# Fitting a minibinder to an SbsA Ig-like domain

How can a small helical protein grip a surface of strands and loops, where hydrophobic side chains lie among exposed backbone groups and charges of both signs? Covering the greasy patches can favor binding, but any polar group buried along the way needs a partner to replace the water it loses. The target here is an SbsA Ig-like domain-containing protein from Planctomycetota, possibly just one domain of it.

Target sequence: MTQRSDDISPRTNFHRHDLSQPASSPVARQFDARDNASFVWSFPTRSRTMSRALFAVIALTLFLDVAGRADDVTLASMPPVVVKTNPVAGASDVDPKVAEIRVTFSKPMADESWSWSTLSEESFPQVNGKPSYQKDQRTCVLPVKLLPGKTYAIWINSNKFHNFKDPDGRPAVPYLLVFKTSE

Starting binder sequence: EEEEEALERLYRFWLAFFPPPVENPEELTLEEVREIYYRQYRENQRIQRYLERNLSPRILFFQ

The predicted pose of the binder on its target:
Amino acid sequence: MTQRSDDISPRTNFHRHDLSQPASSPVARQFDARDNASFVWSFPTRSRTMSRALFAVIALTLFLDVAGRADDVTLASMPPVVVKTNPVAGASDVDPKVAEIRVTFSKPMADESWSWSTLSEESFPQVNGKPSYQKDQRTCVLPVKLLPGKTYAIWINSNKFHNFKDPDGRPAVPYLLVFKTSE
Amino acid sequence: EEEEEALERLYRFWLAFFPPPVENPEELTLEEVREIYYRQYRENQRIQRYLERNLSPRILFFQ
Repeated sequence: MTQRSDDISPRTNFHRHDLSQPASSPVARQFDARDNASFVWSFPTRSRTMSRALFAVIALTLFLDVAGRADDVTLASMPPVVVKTNPVAGASDVDPKVAEIRVTFSKPMADESWSWSTLSEESFPQVNGKPSYQKDQRTCVLPVKLLPGKTYAIWINSNKFHNFKDPDGRPAVPYLLVFKTSE
Repeated sequence: EEEEEALERLYRFWLAFFPPPVENPEELTLEEVREIYYRQYRENQRIQRYLERNLSPRILFFQ
């Protein structure tokens, strides 16, 4: 029976030639500022009859309800984002004896689901074990073997492979981790 | 050689906008998480454009 390291690791995606990927990433259009472009412009003054005062109260109540629902972005509803890595992102003198890479997300993540993805074979570390989450479900640990004097670049999710996700299936924003080991 | 030079250029490009470490990742407010989200979203866009223009297709999104 396999060790599960391969079954659970999305590294079987090494071919990464699944051309079902959209030719253009629509992500920028989905987050067009027009969807949330400061609908916060001040209230127009109520300029009509007394029944308009009643409308103003109803409209304010409905506005508060809609504004509350429209602004119901919460920590739980936000997609996960990388908030910390070890090695520290951008570090230039990482000890090559470091045996693991860690990524910490802004919220708990779905277990047994990750995409540690390759930018290039030269810059991807040798994997030395199955990834796992710490008990908090926020920090995923990838066992590795690092070499001295190397630049490493690791996709934590990518446009093609996005299995770092919260339990509701929201994928983490892709993050490119880059660091260098010392000599 | 060409790949090592390309990776060095990528590293220097990436450094120009990588975020500083978060001091208390367990105590982030919603506003802080939203800021990180939009920043990483923009950074990912910048990286994708950089890769399309500056690395060979063999390296781009190789996984």

The binder has 63 residues, with two helices, a connecting loop and a tail. All structures and outcomes here are model predictions, not experimental measurements. Each mutant is built on the best design so far and compared with it. Changed residues always belong to the binder, and the residues they touch belong to the target.

## 1. Tyr11→Phe and Phe62→Met

Tyr11, in the first helix, hydrogen-bonds to the backbone of target Gly90 and rests against Val178 and Lys180. Phe62, in the tail, lies on Ser120 and Glu121.

Upon these changes, the complex is predicted to form less readily, so neither is kept. The binder shifts, Phe11 adds packing against Thr151 and Phe179 but has no hydroxyl to offer Gly90, and Met62 finds no lasting partner. Either loss could be responsible.

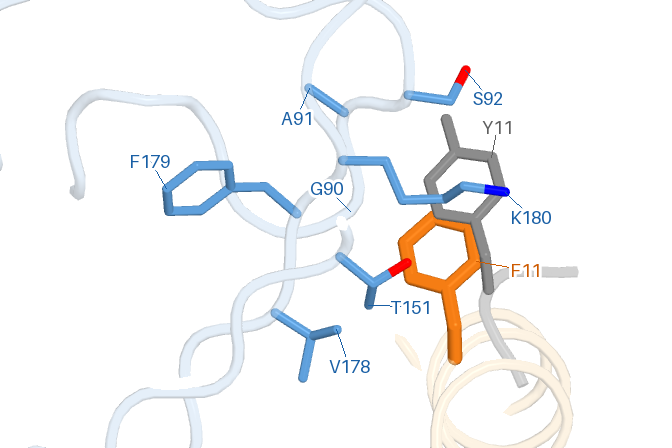
Tyr11→Phe near target Gly90, Val178 and Lys180, with the old side chain gray, the new one orange and target residues blue. Dashes in these pictures mark polar contacts in a single prediction; only those that persist from model to model count as bonds in the text.

## 2. Leu51→Ile and Phe62→Asp

Leu51, in the second helix, touches target Leu119, while Phe62 covers Ser120 and Glu121.

Relative to the best design so far, this pair makes the modelled interaction stronger, and both changes carry forward. Ile51 stays on Leu119, and Asp62 forms a salt bridge with Lys160. Binder Phe61 gains a backbone hydrogen bond with target Leu119, although binder Ile47 loses its packing. A better-anchored tail is a plausible cause, but neither change is tested alone.

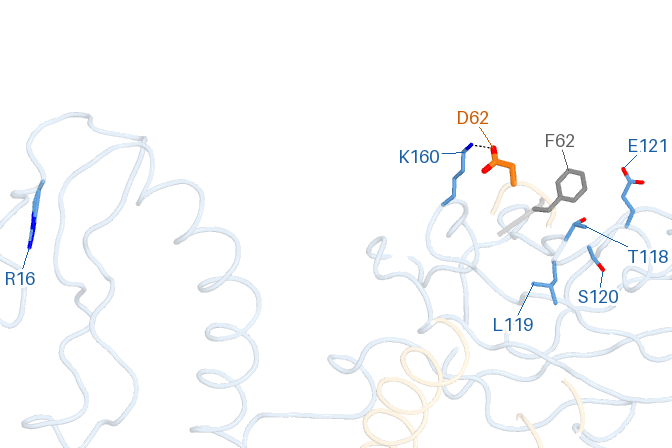
Phe62→Asp with target Leu119, Ser120, Glu121 and Lys160.

## 3. Leu15→Phe and Leu30→Met

Leu15, in the first helix, sits on target Gly90. Leu30, in the second, meets Val73, Thr74 and Leu75.

With these changes applied, predicted binding is reduced, and both are dropped. Phe15 still touches Gly90 and Met30 additionally reaches Met78, but binder Trp14 leaves target Ala89 and Gly90. The new ring may crowd its neighbor off that loop.

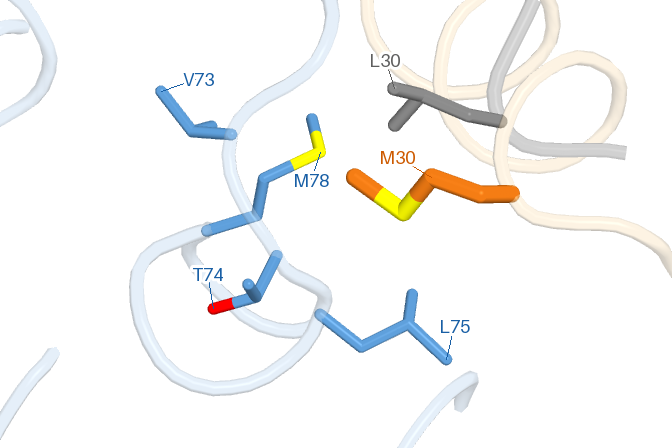
Leu30→Met with target Val73, Thr74, Leu75 and Met78.

## 4. Glu8→Arg and Leu15→Ile

In the first helix, Glu8 forms a salt bridge with target Lys180, and Leu15 touches Gly90.

The computed verdict on this mutant is an impaired binder, and it is set aside. Ile15 keeps its contact, while Arg8 only grazes Thr151. Replacing an attractive charge pair with a positive charge near Lys180 probably contributes.

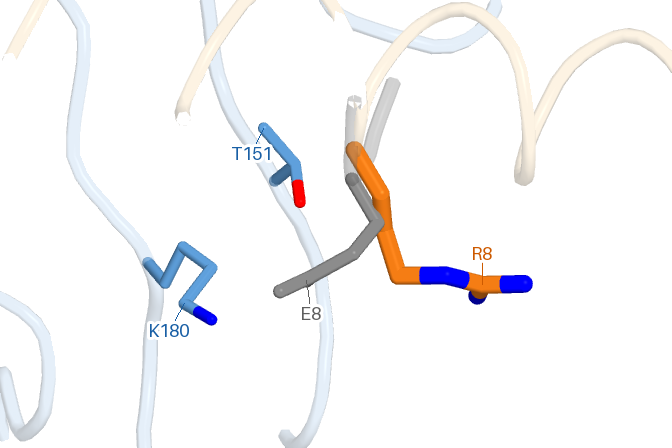
Glu8→Arg with target Thr151 and Lys180.

## 5. Tyr11→Ser and Pro25→Leu

Tyr11 spans target Gly90, Val178 and Lys180. Pro25, in the connecting loop, lies against Val83 and Lys84.

With this pair, the modelled complex forms less readily, and neither change stays. The binder moves, and Leu25 touches Val83, Thr104 and Arg138. Ser11 retains only Val178, apparently being too short to reach the Gly90 backbone.

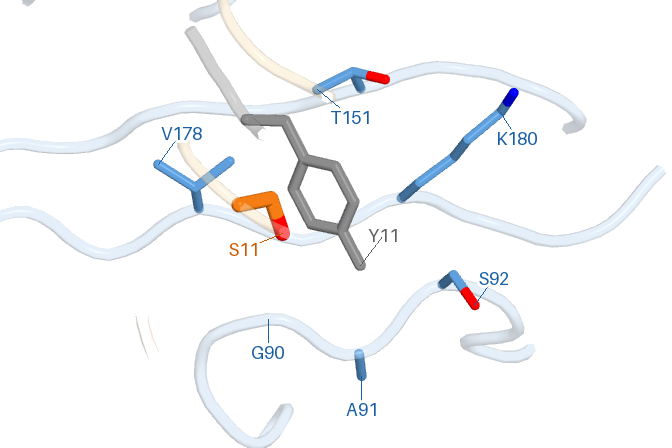
Tyr11→Ser near target Gly90, Val178 and Lys180.

## 6. Tyr11→Arg and Tyr38→Arg

Tyr11 supplies the hydrogen bond to target Gly90, whereas Tyr38, in the second helix, has no stable contact.

Compared with the best design so far, the predicted interaction is weaker, so the mutant is discarded. Arg11 preserves the bond and lies along Ser92, Val178 and Phe179, while Arg38 stays off the target. Binder Phe18 and Phe61 lose contact with target Ala89 and Thr118, respectively. The contacts do not reveal which change is costly.

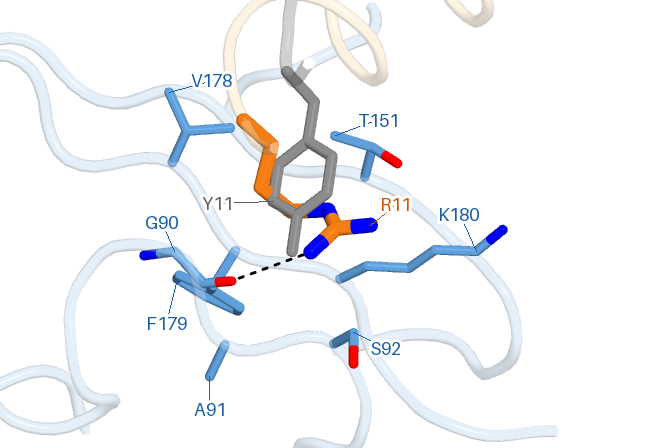
Tyr11→Arg with target Gly90, Ser92, Val178 and Phe179.

## 7. Leu10→Phe and Ile59→Ser

Leu10, in the first helix, brushes target Leu119 and Leu176. Ile59, in the tail, lightly touches Leu119, Ser120 and Glu121.

With both applied, expected binding is greatly reduced, and neither is retained. Phe10 presses on both leucines, Ser59 loses touch, and the binder shifts. In the tail, Leu60 and Phe61 both give up their hold on target Leu119. The larger ring or the smaller serine may unseat the tail, at a cost that extra packing cannot repay.

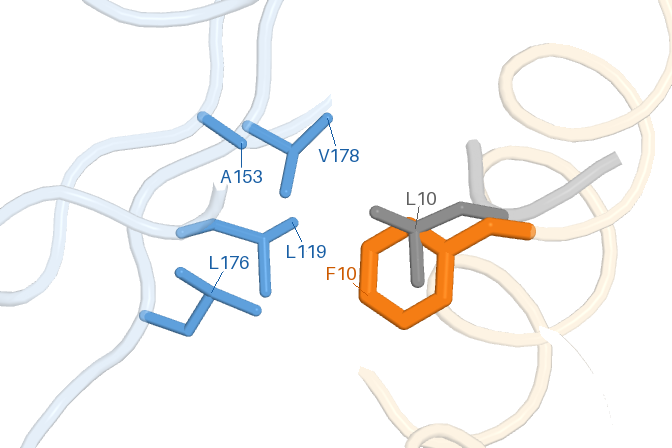
Leu10→Phe with target Leu119, Ala153, Leu176 and Val178.

## 8. Trp14→Thr and Glu43→Asn

Trp14, in the first helix, covers target Ala89, Gly90 and Val178 and hydrogen-bonds to the Leu176 backbone. Glu43, in the second, has no steady partner.

The predicted verdict is an improved binder, which becomes the best design so far. Thr14 touches only Val178, and Asn43 makes no lasting contact. However, binder Leu10 now settles on target Leu176, and binder Phe18 on Gly90 and Val178. Removing the bulky indole may let these neighbors approach, though the loss of charge at position 43 could also matter.

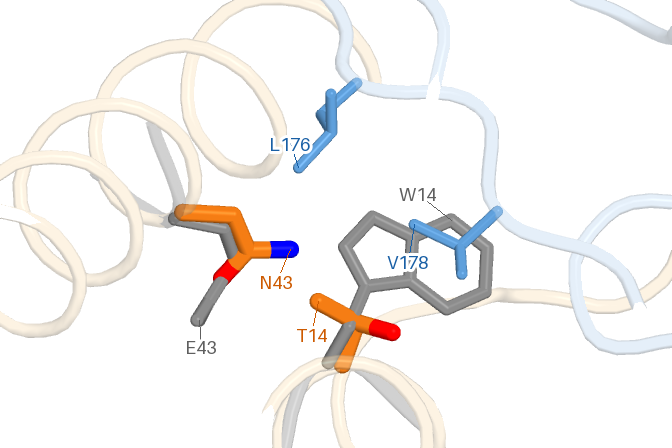
Trp14→Thr and Glu43→Asn near target Leu176 and Val178, with the old binder overlaid on the new pose.

## 9. Pro21→Lys and Leu55→Ser

Pro21, in the connecting loop, touches target Lys84. Leu55, just past the second helix, skims Leu119.

Upon these changes, the complex is predicted to form about as readily, and the best design so far stands. The binder repositions, with Lys21 against Val88 and Ser55 free of the target. Binder Pro19 and Pro20 gain contacts, and Leu10 trades target Leu176 for Leu119. Gains and losses seem to cancel.

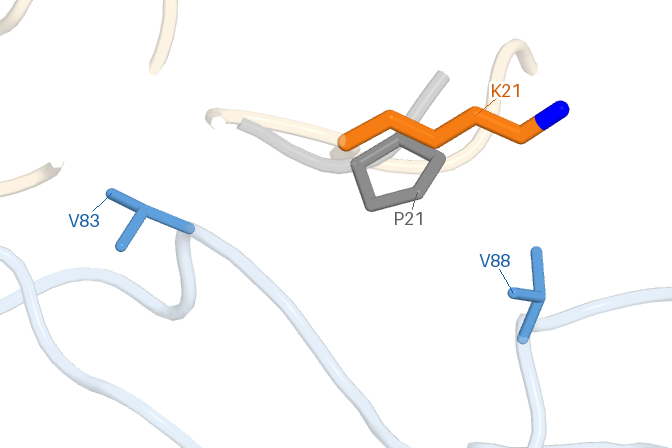
Pro21→Lys near target Val83 and Val88, with the old binder overlaid on the new pose.

## 10. Pro25→Trp and Val33→Asp

Pro25 now rests on target Val83 and Thr104. Val33, in the second helix, meets Leu75, Met78 and Ser106.

Relative to the best design so far, the computed interaction is neither stronger nor weaker, and the pair is not adopted. Trp25 adds Lys84 and Arg138, while Asp33 keeps Leu75 and Met78 but loses Ser106. Broader packing may offset an acid beside hydrophobic residues, or both positions may simply be tolerant.

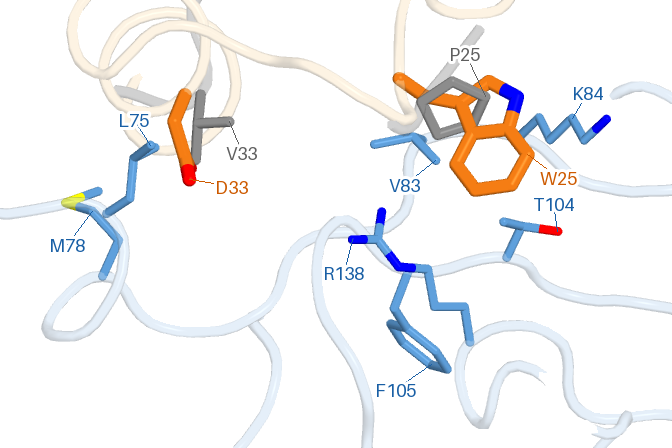
Pro25→Trp and Val33→Asp with target Leu75, Met78, Val83, Lys84, Thr104 and Arg138.

## 11. Tyr11→Asp and Gln40→Tyr

Tyr11 bonds to target Gly90 and touches Val178 and Lys180. Gln40, in the second helix, hydrogen-bonds to the Val82 backbone and lies against Tyr175.

With these changes, modelled binding is sharply reduced, and both are rejected. Each backbone bond survives, and Tyr40 even adds packing on Val81 and Val173, while Asp11 no longer reaches Lys180. The contacts hardly explain so large a drop. Stripping water from a carboxylate beside Val178, or crowding at position 40, might contribute.

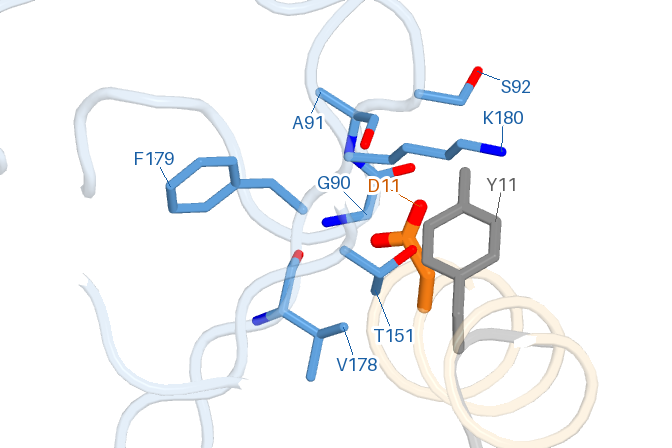
Tyr11→Asp near target Gly90, Val178 and Lys180.

## 12. Leu7→Asn and Asp62→Tyr

Leu7, in the first helix, contacts target Glu122, Ser123 and Thr151. Asp62 pairs with Lys160.

This mutant is computed to be an impaired binder and goes no further. Asn7 keeps only Thr151, and Tyr62 has no stable partner. The binder shifts, and its Leu60 and Phe61 lose packing on target Leu119 and Thr118. Giving up a hydrophobic contact and a salt bridge together probably loosens both ends of the chain.

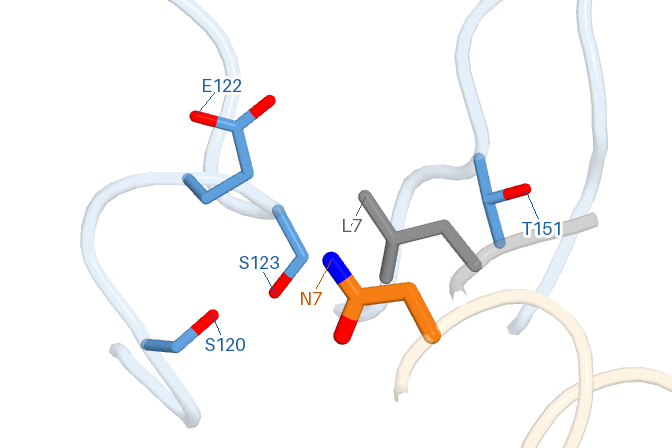
Leu7→Asn near target Glu122, Ser123 and Thr151.

## 13. Tyr11→Arg, Tyr41→Arg and Phe61→Arg

Tyr11 still bonds to target Gly90, and Tyr41, in the second helix, grazes Val173. Phe61 touches Thr118 and shares a backbone hydrogen bond with Leu119.

Upon these changes, the predicted complex forms more readily, and all three carry forward. Arg11 keeps the Gly90 bond and lies on Val178 and Phe179, while Arg41 remains marginal. Arg61 hydrogen-bonds through its backbone to Thr118 and forms a salt bridge with Glu121. As the binder shifts, its Thr14 and Asn44 gain bonds to the backbones of target Gly90 and Pro174, though its Glu8 loses the Lys180 bridge.

Tyr11→Arg also appeared in the less favorable mutant 6, so it is no general remedy. The new charge pair in the tail is an appealing explanation, but it is not isolated.

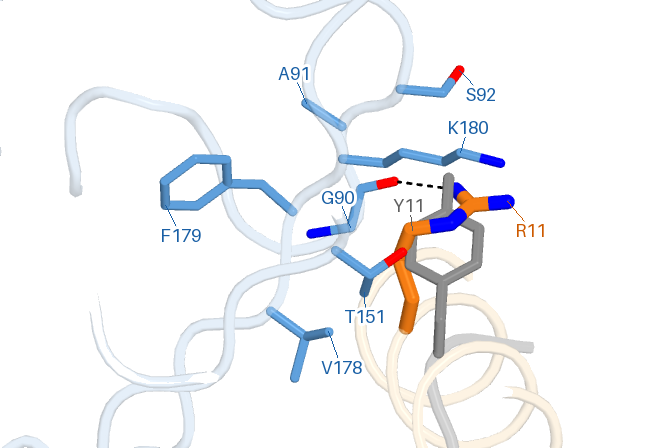
Tyr11→Arg with target Gly90, Val178, Phe179 and Lys180.

## 14. Ser56→Gly and Ile59→Tyr

In the tail, Ser56 has no persistent contact, and Ile59 just brushes target Thr118.

Against the best design so far, the modelled interaction is weaker, so neither change is kept. Gly56 has no partner, and Tyr59 only skims Leu119. Binder Thr14 loses its bond to target Gly90, and binder Gln63 leaves Val127. Glycine may make the tail more flexible, with little new packing to compensate.

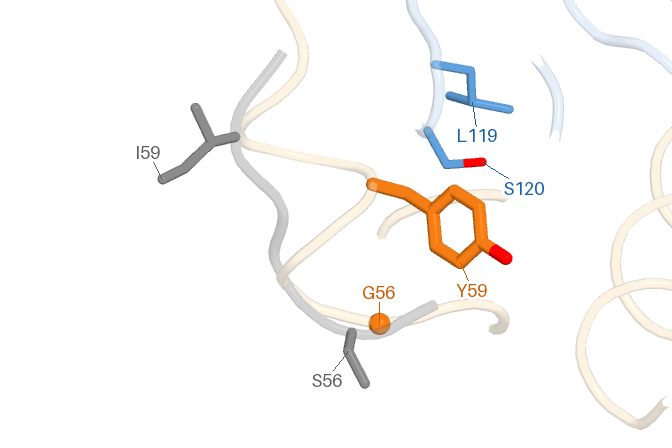
Ile59→Tyr and Ser56→Gly near target Leu119 and Ser120, with the old binder overlaid on the new pose.

## 15. Thr29→Ser and Gln48→Arg

Thr29, just before the second helix, grazes target Leu75. Gln48, within that helix, grazes Asn159.

With these changes applied, predicted binding is roughly maintained, and the best design so far is unchanged. Ser29 and Arg48 make the same glancing contacts. Both positions appear too peripheral here to matter much.

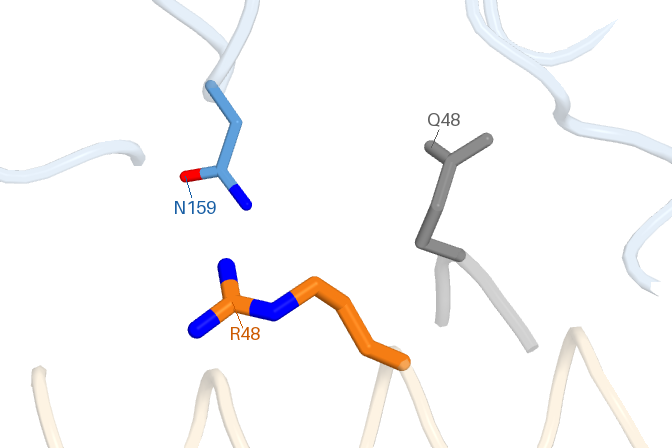
Gln48→Arg beside target Asn159.

## 16. Gln40→Ala and Ile59→Tyr

Gln40 now lies against target Val173 and Tyr175, while Ile59 is only just in reach of Thr118.

The modelled verdict is an impaired binder, and the pair is dropped. Tyr59 settles on Leu119 and Ser120, but Ala40 keeps only Val173. The binder shifts, its Tyr37 leaves target Val81, and the bonds to Gly90 from Thr14 and to Pro174 from Asn44 disappear. Alanine may be too small to seat the second helix, although Tyr59 also featured in the less favorable mutant 14.

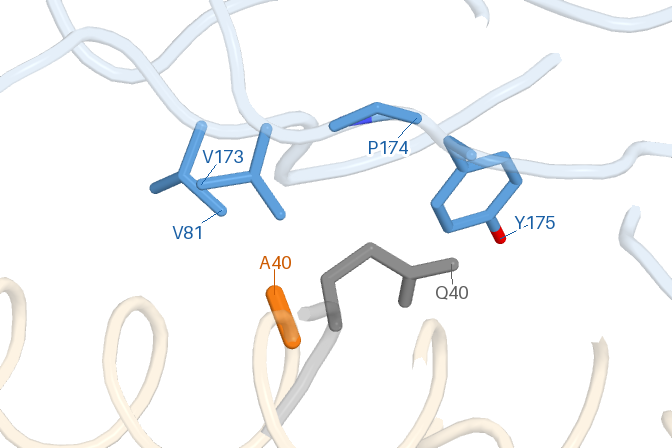
Gln40→Ala near target Val81, Val173, Pro174 and Tyr175.

## 17. Gln40→Ala and Gln48→Arg

Gln40 contacts target Val173 and Tyr175, and Gln48 sits at the edge of Asn159.

With this pair, the complex is expected to form less readily, and neither change is retained. Arg48 reaches Trp155, but Ala40 again loses Tyr175. The binder shifts, and its Thr14, Tyr37 and Asn44 suffer the same losses as in mutant 16. Since Arg48 was tolerated in mutant 15, shortening Gln40 is the likelier cause.

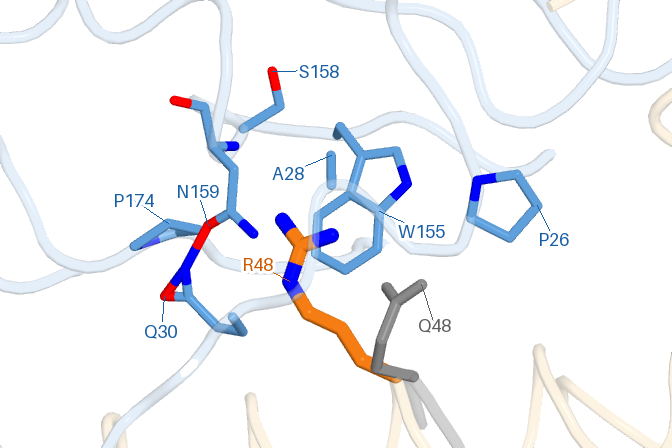
Gln48→Arg near target Trp155, Asn159 and Pro174, with the old binder overlaid on the new pose.

## What the predictions favor

The best design overall is mutant 13, which carries Tyr11→Arg, Trp14→Thr, Tyr41→Arg, Glu43→Asn, Leu51→Ile, Phe61→Arg and Phe62→Asp. It is predicted to bind far better than the starting design, and its interface is modelled with confidence.

Final binder sequence: EEEEEALERLRRFTLAFFPPPVENPEELTLEEVREIYYRQRRNNQRIQRYIERNLSPRILRDQ

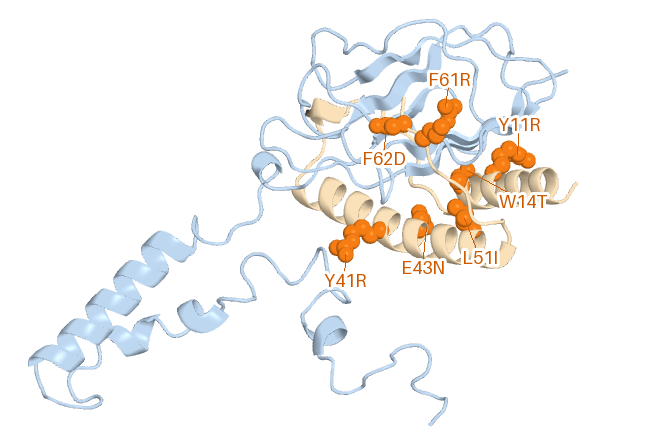
The final complex, with the target pale blue, the binder pale orange and the side chains that differ from the start as orange spheres.

In the first helix, the predictions favor leucines at 7 and 10, against target Thr151 and Leu176. Position 11 suits a long side chain that covers Val178 and donates a hydrogen bond to the Gly90 backbone, as tyrosine or arginine can. Position 14 accommodates a small polar residue that bonds to the same glycine.

The second helix supplies the broad hydrophobic contact. Binder Leu30, Val33, Ile36 and Tyr37 cover the target stretch from Val73 to Val81, while Ile47 and Ile51 meet Trp155, Leu176 and Leu119. Between these patches, the models favor mid-sized amides, with Gln40 against target Tyr175 and Asn44 bonded to the Pro174 backbone.

The favored tail combines backbone pairing with well-placed polar side chains. Binder Arg61 and Gln63 pair with the backbones of target Thr118 and Trp116, and Arg61 also attracts Glu121. Asp62, which earlier bridged to Lys160, ends up hydrogen-bonded to target Ser115 and Ser117.

The predictions disfavor mutants with alanine at 40, serine or aspartate at 11, arginine at 8, or phenylalanine at 10 or 15, as well as those that loosen the tail. Because every change was tested alongside others, these are tendencies rather than single-residue rules. Added bulk and packing seem to help little here when they displace neighboring contacts.